# Recognition of a cupin domain by an antibody Fv

A leucine on a strand near the C-terminus of the target, a cupin type-2 domain-containing protein, lies amid the heavy-chain loops of a designed antibody Fv. All structures and outcomes described here are computed rather than measured, and real binding may differ.

Target sequence: MTTLENSVIFDKGELITNDYFIGNAYLKMLVPEDTVYNCPIGNVTFEPGARNNWHIHDGGQILLVTGGTGYYQEEGQPAKLLKEGDVVTIPKDVKHWHGATKDSWFVHLAISTNVELGGTTWLEPVSDEHYDKL

Starting design: VH: EVQLVQSGAEVKKPGASVKVSCKASGYTVAKYFTHWVRQAPGQGLEWIGYIYIKLGSITYRRKFQGRVTMTADTSTSTVYMELSSLRSEDTAVYYCARQERGASWFSYWGQGTLVTVSS VL: DVQVTQSPSSLSASVGDRVTITCRSSQSLKDLMGKITLSWYLHKPGKAPQLLIYEGSKRFSGVPDRFSGSGSGTDFTLTISSLQPEDFATYYCQQMYSTPPTFGQGTKVEIK

Modelled complex:
Amino acid sequence: MTTLENSVIFDKGELITNDYFIGNAYLKMLVPEDTVYNCPIGNVTFEPGARNNWHIHDGGQILLVTGGTGYYQEEGQPAKLLKEGDVVTIPKDVKHWHGATKDSWFVHLAISTNVELGGTTWLEPVSDEHYDKL
Amino acid sequence: EVQLVQSGAEVKKPGASVKVSCKASGYTVAKYFTHWVRQAPGQGLEWIGYIYIKLGSITYRRKFQGRVTMTADTSTSTVYMELSSLRSEDTAVYYCARQERGASWFSYWGQGTLVTVSS
Amino acid sequence: DVQVTQSPSSLSASVGDRVTITCRSSQSLKDLMGKITLSWYLHKPGKAPQLLIYEGSKRFSGVPDRFSGSGSGTDFTLTISSLQPEDFATYYCQQMYSTPPTFGQGTKVEIK
């Protein structure tokens, strides 16, 4: 799978260039930080096999899956398979990651909540060893 | 008052190991990132890695992987960095530094530990 | 790796002078949430480095008003509005946009 097809949803945006993502992922901010809505919203696209590092959201986060197939995993829990239409509510201070499966793009909206409490704290990469056993 | 106090200077031979300590006071060491940074004579600052005990996260710069180990003893509020297989180019002042969760800066630093590697 | 480069490498100035140090990044240091991931430190021989400026322009607690930071996504400036005797030191910029964090090579400020 080399591109998203049949998507009428949001622009893929620009390649994420920091070292907190493994593989290629893209971000388009739909609602930016520093608005009166206090609810930044990004459209995030992962290429097959791409994922973010383990991390936490100080104010929690909501994911709305809009395409493809991915994983969501909290530390100490089995990974959950996600598909279009799924909603994930990510609690504050819970170590987790999310990203695409090996054979599919994965696309979701990311809604930052309670932004006055802080943002994202990035931790270690999700190793190939861990990921390959899913 | 926040303070990081490091162990004293060390002289080592090539091939040996060194373990530098960083004792934290004025805060709970497990709740903050502790980074290690070094400065060789006449050189700039070089990041080595971090340990973050609360969430079990440790990361080393690639060039040090396999030679560096970071540990902590929360009962004494002390973080350690051990560097093995020492070479003359490892001669440097080694610093510990604190980072708050969510910060992109080092808020407080230790005074530094000179490690000299010579034949 | 993201690289940051300082200019100048050293300078000499008198007490009371305005001093400007620049830091240039190989790429934008604006993170995914729009925050600037550049900080400035002061370092004197035999002493712990001290944080001066974080997030590009914010003074850390206890830092005198004569220190200020400014900049866009790739170009940053530390300014000392009126140099004091205690300000001679080496100054470093540092990025934490991405791992590994990296530092500028340093700027040594000497008093004439």

The prefixes H: and L: mark the binder's heavy and light chains, each numbered sequentially, and target residues carry no prefix. The leucine is L123, and H:F33, H:Y52, H:L55 and H:S57 gather around it. Nearby, H:R101 pairs with D58 and D93, while the light chain meets the loop running from I16 to F21. The starting design serves as the first working design.

1. The L:L32→Y, L:S98→T variant, set against the working design, is predicted to be a much weaker binder. L:L32 in CDR-L1 rests against the hydrophobic I16, F21 and L27, while L:S98 in CDR-L3 touches N18 and hydrogen-bonds to the D19 backbone. The variant cannot be placed reliably on the target. Both replacements add bulk and may crowd their sites, and neither is kept.

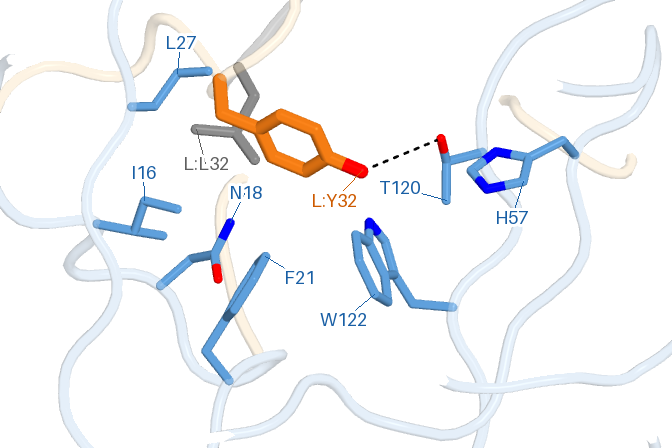
L:L32→Y near I16, F21 and L27, with the old side chain gray, the new one orange and target residues blue. Each close-up shows one of several predicted models, with close polar atoms joined by dashes; the text goes by what most predictions agree on, which may be fewer bonds.

2. The H:S57→Y, L:M33→R, L:Y97→S variant is compared with the working design, and its computed binding is far inferior. The original side chains hydrogen-bond to E124, lean on P40 and cover T17 and N18, respectively. No dependable complex emerges to show which loss matters, and all three changes are dropped.

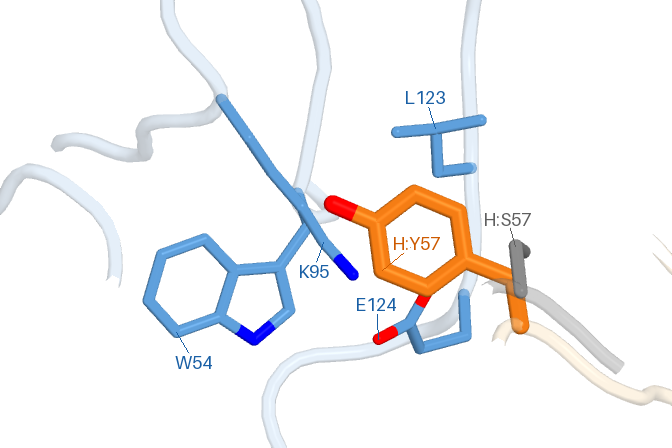
H:S57→Y beside K95, L123 and E124, with the variant laid onto the earlier design's pose.

3. When L:M33→K and L:Y97→F are modelled, the complex is greatly destabilized. Lysine brings a charge to the nonpolar contact with P40, and phenylalanine lacks the hydroxyl available for bonding to T17. Either could be costly, but the variant's position is too uncertain to tell. The working design stands.

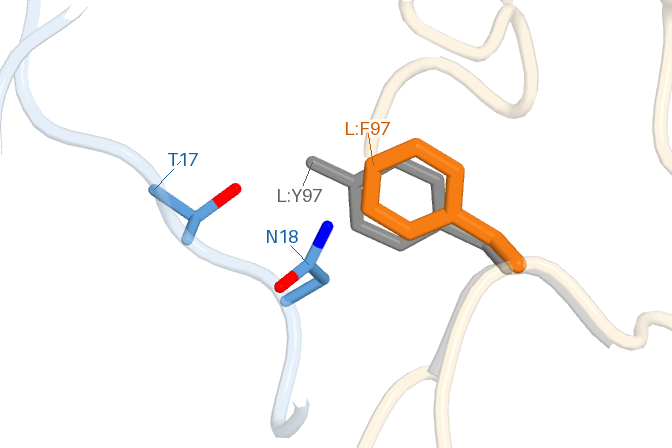
L:Y97→F beside T17 and N18, superimposed on the earlier design's pose.

4. In the H:Y52→H, L:Y97→F variant, predicted recognition is far poorer than in the working design. H:Y52 lies against L123, which a smaller, more polar histidine may cover less well. The new contacts are unresolved. Suspicion again falls on L:Y97→F, though it is not tested alone, and the pair is discarded.

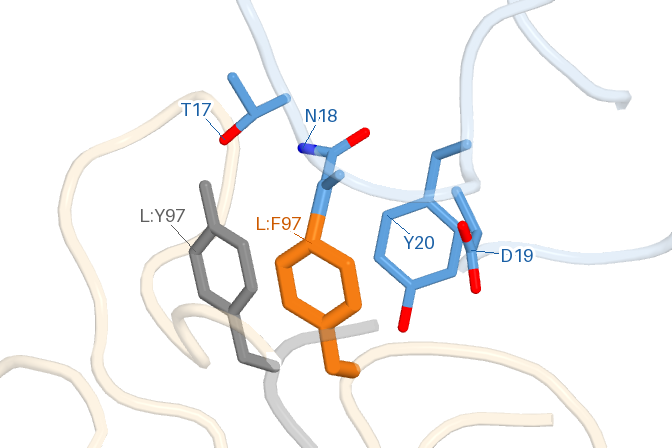
L:Y97→F with the target loop from T17 to Y20.

5. The H:L55→I variant is expected to bind much more weakly than the working design. This CDR-H2 leucine contacts I56 and L123, and its backbone hydrogen-bonds to K95. Isoleucine has the same volume but gives no reliable binding geometry, and it is rejected. Branching next to the backbone probably suits this position poorly.

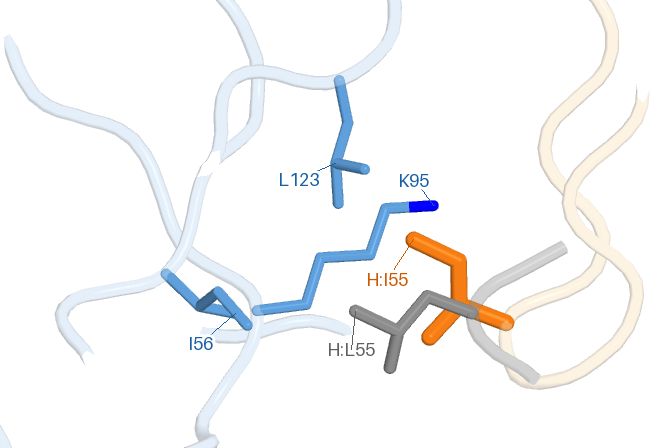
H:L55→I among I56, K95 and L123, overlaid on the earlier design's pose.

6. The H:L55→Y variant is set against the working design, and its predicted binding is far superior. Tyrosine keeps the leucine's contacts, extends along D93 and K95, and hydrogen-bonds to the D93 backbone. A ring with a polar tip seems to suit a hydrophobic patch with a charged rim. Elsewhere, H:Y50 gains a bond to the E124 backbone and L:S98 and L:T99 gain bonds to D19, while H:R101 leaves I56. This becomes the working design.

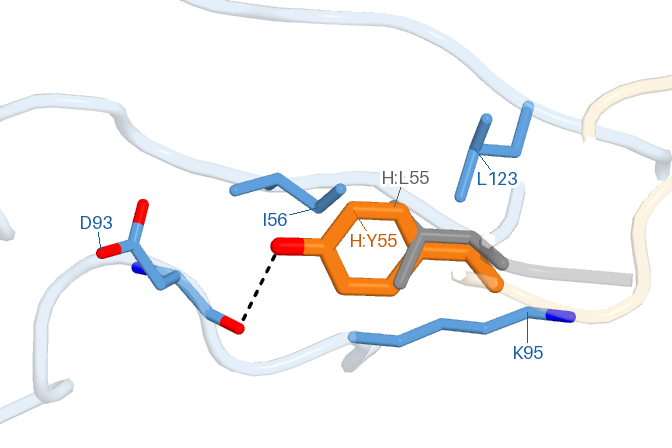
H:L55→Y among I56, D93, K95 and L123.

7. Modelling H:Y55→F, H:S57→T and L:M96→Y together strongly destabilizes the complex. The changes remove the hydroxyl facing D93, add a methyl group near L123 and E124, and enlarge a residue whose backbone bonds to Y20. Without a trustworthy structure their effects cannot be separated, and none is retained.

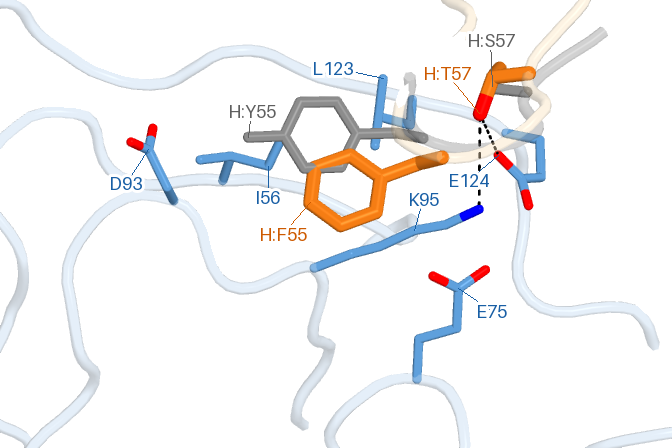
H:Y55→F and H:S57→T near I56, D93, L123 and E124.

8. In the L:L32→V variant, computed recognition is poorer than in the working design. Valine still reaches L27 but loses I16 and F21, and the recently gained bonds from L:S98 and L:T99 to D19 disappear. The shorter side chain apparently cannot span this hydrophobic patch, so leucine stays.

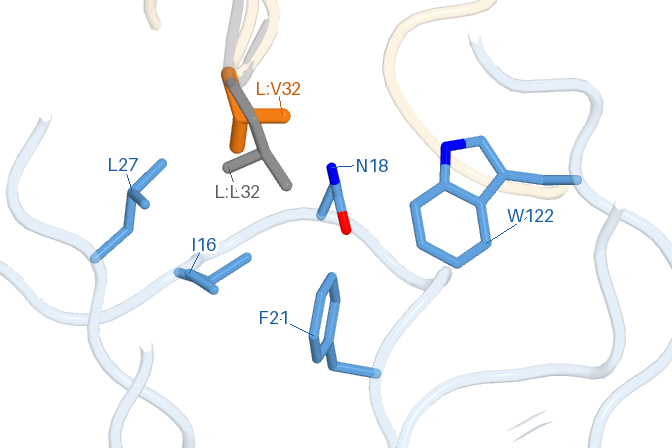
L:L32→V facing I16, F21 and L27.

9. The H:Y55→F, L:L32→G variant is predicted to be a far weaker binder than the working design. It has no well-defined placement and is set aside. Glycine removes the whole side chain that meets I16, F21 and L27, a likely cause given the valine result, although losing the bond from H:Y55 to D93 may contribute.

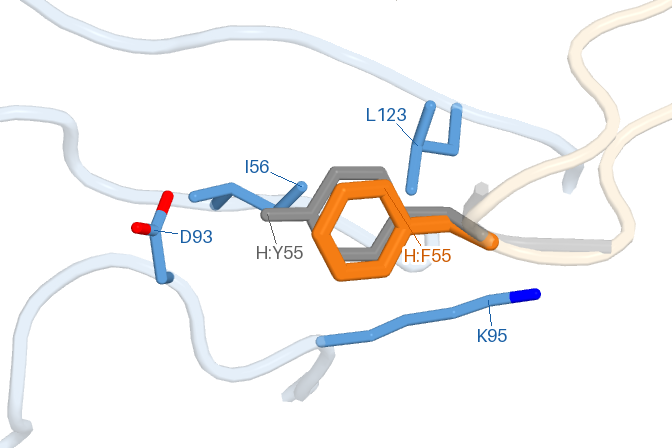
H:Y55→F with I56, D93, K95 and L123.

10. The H:Y55→F, L:M33→K, L:Y97→F variant is compared with the working design, and its modelled binding is inferior. Both phenylalanines preserve the ring contacts but give up hydrogen bonds, to D93 at one site and to T17 and N18 at the other. L:K33 leaves P40 and forms a salt bridge with E33, H:K54 pairs with D93, and L:Q27 loses its bond to T17. The new charge pairs seem not to repay the losses, and the variant is dropped. It differs from variant 3 only at H:55 yet has a defined pose, which suggests that the ring itself helps there.

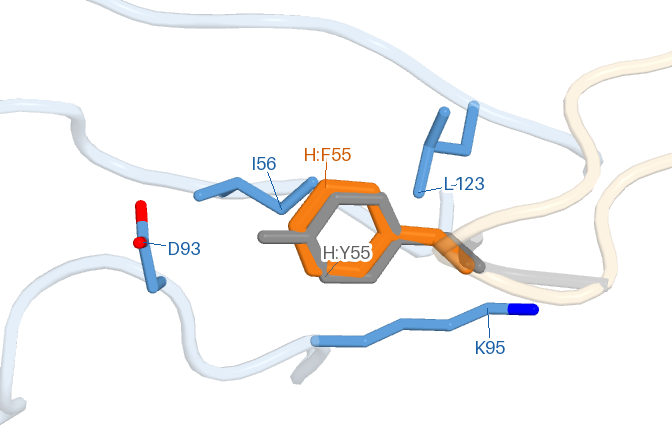
H:Y55→F amid I56, D93, K95 and L123.

11. When H:F33→V and H:G56→S are modelled, the complex is stabilized. Valine only grazes T121, where phenylalanine covers both T121 and L123, and the new serine merely brushes E75 and K95. H:Y50 settles against L123, but H:R101 loses its salt bridge to D58 and L:M33 loses touch with E33. These contacts do not explain the gain. Both changes enter the working design.

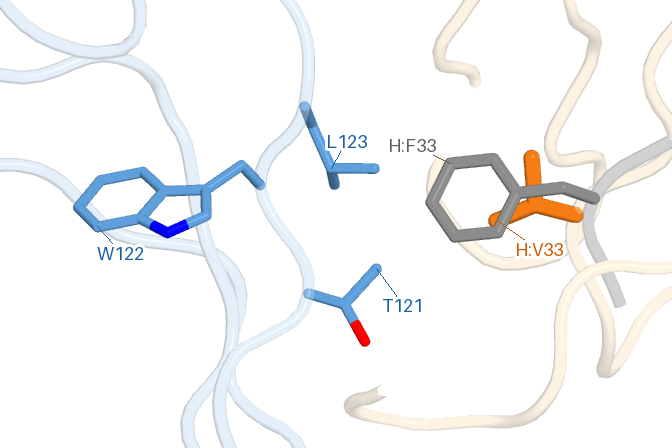
H:F33→V beside T121, W122 and L123.

12. In the H:V33→F, H:G102→S, H:S107→D variant, predicted recognition is improved over the working design. The restored phenylalanine again covers T121 and L123. In CDR-H3, H:S102 keeps the glycine's backbone bond to T121, fits against G119 and T120, and hydrogen-bonds to D58 and the G119 backbone. H:107 makes no lasting contact before or after. The small polar serine is a plausible contributor, though its effect is not isolated. The gain comes despite lost bonds from H:Y55 to D93 and from L:M96 to Y20, and all three changes carry forward.

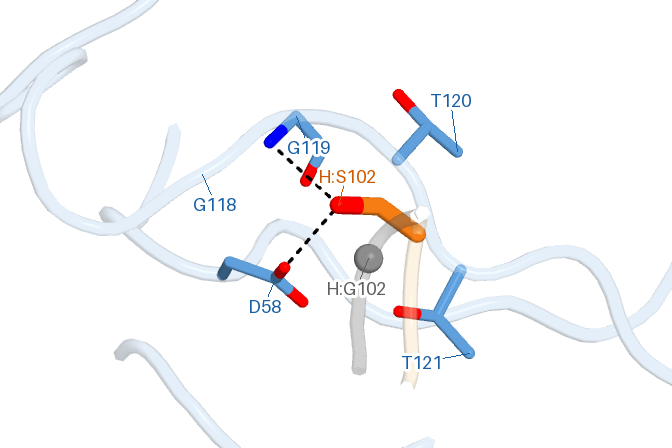
H:G102→S with D58, G119, T120 and T121.

13. The H:Y50→N variant, set against the working design, is predicted to be a roughly equivalent binder. Tyrosine hydrogen-bonds to the E124 backbone, whereas asparagine makes no persistent contact, so that bond appears dispensable. The working design keeps its tyrosine.

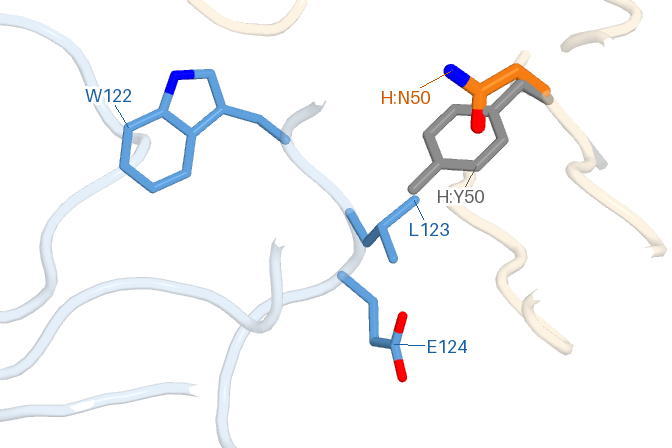
H:Y50→N near W122, L123 and E124.

14. The L:L32→I, L:T99→I variant is compared with the working design, and its expected binding is far inferior. Like valine, L:I32 retains L27 but loses I16 and F21. L:I99 lies against D19 and Y20 without the former backbone bond to D19. Across the interface, H:S102 loses G119 and T120, although H:Y55 and H:R101 gain bonds. Branching near the backbone at L:32 is a likely liability, but either change may contribute, and neither is kept.

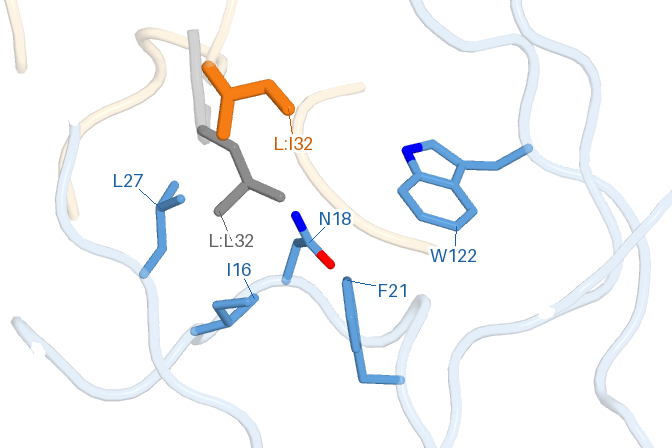
L:L32→I facing I16, F21 and L27.

15. With H:S57→R and L:Y97→H, the modelled complex is greatly destabilized. Arginine could in principle pair with E124, but it may be too long for the serine's place beside L123. Histidine may fall short of the tyrosine's bonds to T17 and N18. No secure pose is available to check either idea, and the working design is unchanged.

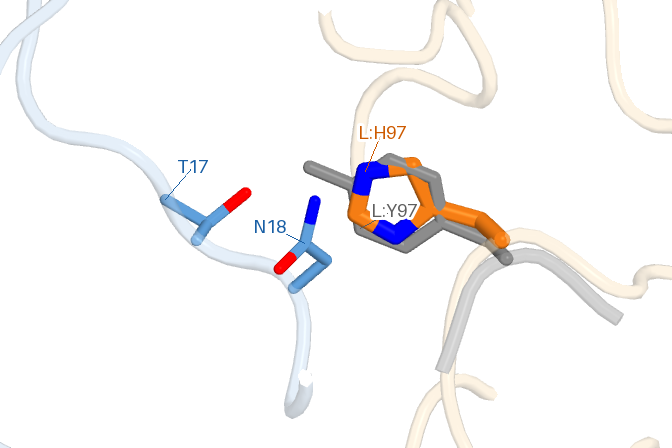
L:Y97→H beside T17 and N18.

16. In the H:Y50→M, H:S56→W, H:R101→F variant, computed recognition is far poorer than in the working design. Its contacts are uncertain, and it is rejected. Phenylalanine cannot replace the arginine's salt bridge to D93, and tryptophan adds great bulk where serine only skims the target. Since H:50 tolerates asparagine, these two changes are the likelier causes.

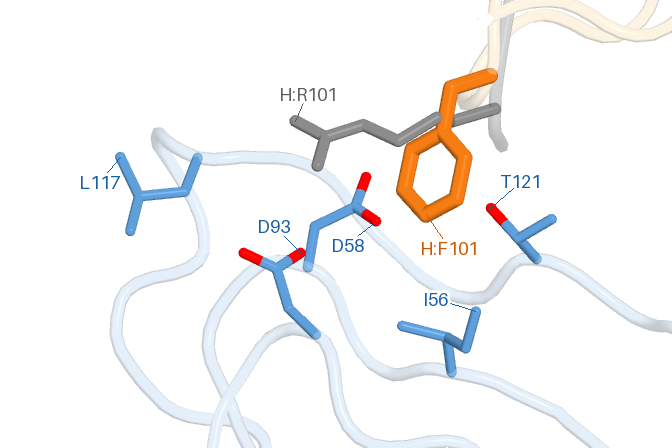
H:R101→F near I56, D58, D93 and T121.

The best design overall is variant 12, which is predicted to bind far better than the start. It carries H:L55→Y, H:G56→S, H:G102→S and H:S107→D.

Final design: VH: EVQLVQSGAEVKKPGASVKVSCKASGYTVAKYFTHWVRQAPGQGLEWIGYIYIKYSSITYRRKFQGRVTMTADTSTSTVYMELSSLRSEDTAVYYCARQERSASWFDYWGQGTLVTVSS VL: DVQVTQSPSSLSASVGDRVTITCRSSQSLKDLMGKITLSWYLHKPGKAPQLLIYEGSKRFSGVPDRFSGSGSGTDFTLTISSLQPEDFATYYCQQMYSTPPTFGQGTKVEIK

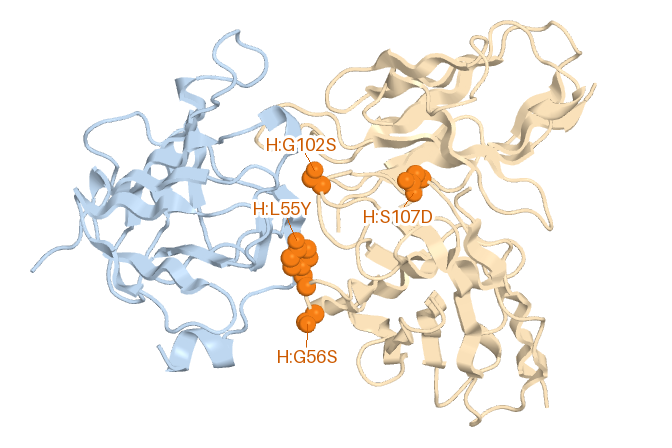
The final complex, with the target pale blue, the binder pale orange and side chains that differ from the start as orange spheres.

The predictions favor a binder that fits two hydrophobic patches closely. The clearest preferences are tyrosine at H:55, reaching from I56 and L123 to D93 and K95, and leucine at L:32, spanning I16, F21 and L27. H:F33 and H:Y52 complete the cover of L123, although H:33 can accept valine alongside H:S56, and H:50 tolerates asparagine.

On the weaker evidence of combined changes, the predictions also favor serines at H:57 and H:102 for E124 and D58, arginine at H:101 for D93, and tyrosine at L:97 for T17 and N18. They weigh against β-branched residues at H:55 and L:32 and, less certainly, against glycine or tyrosine at L:32, bulky side chains at H:56 and H:57, and a positive charge in place of L:M33.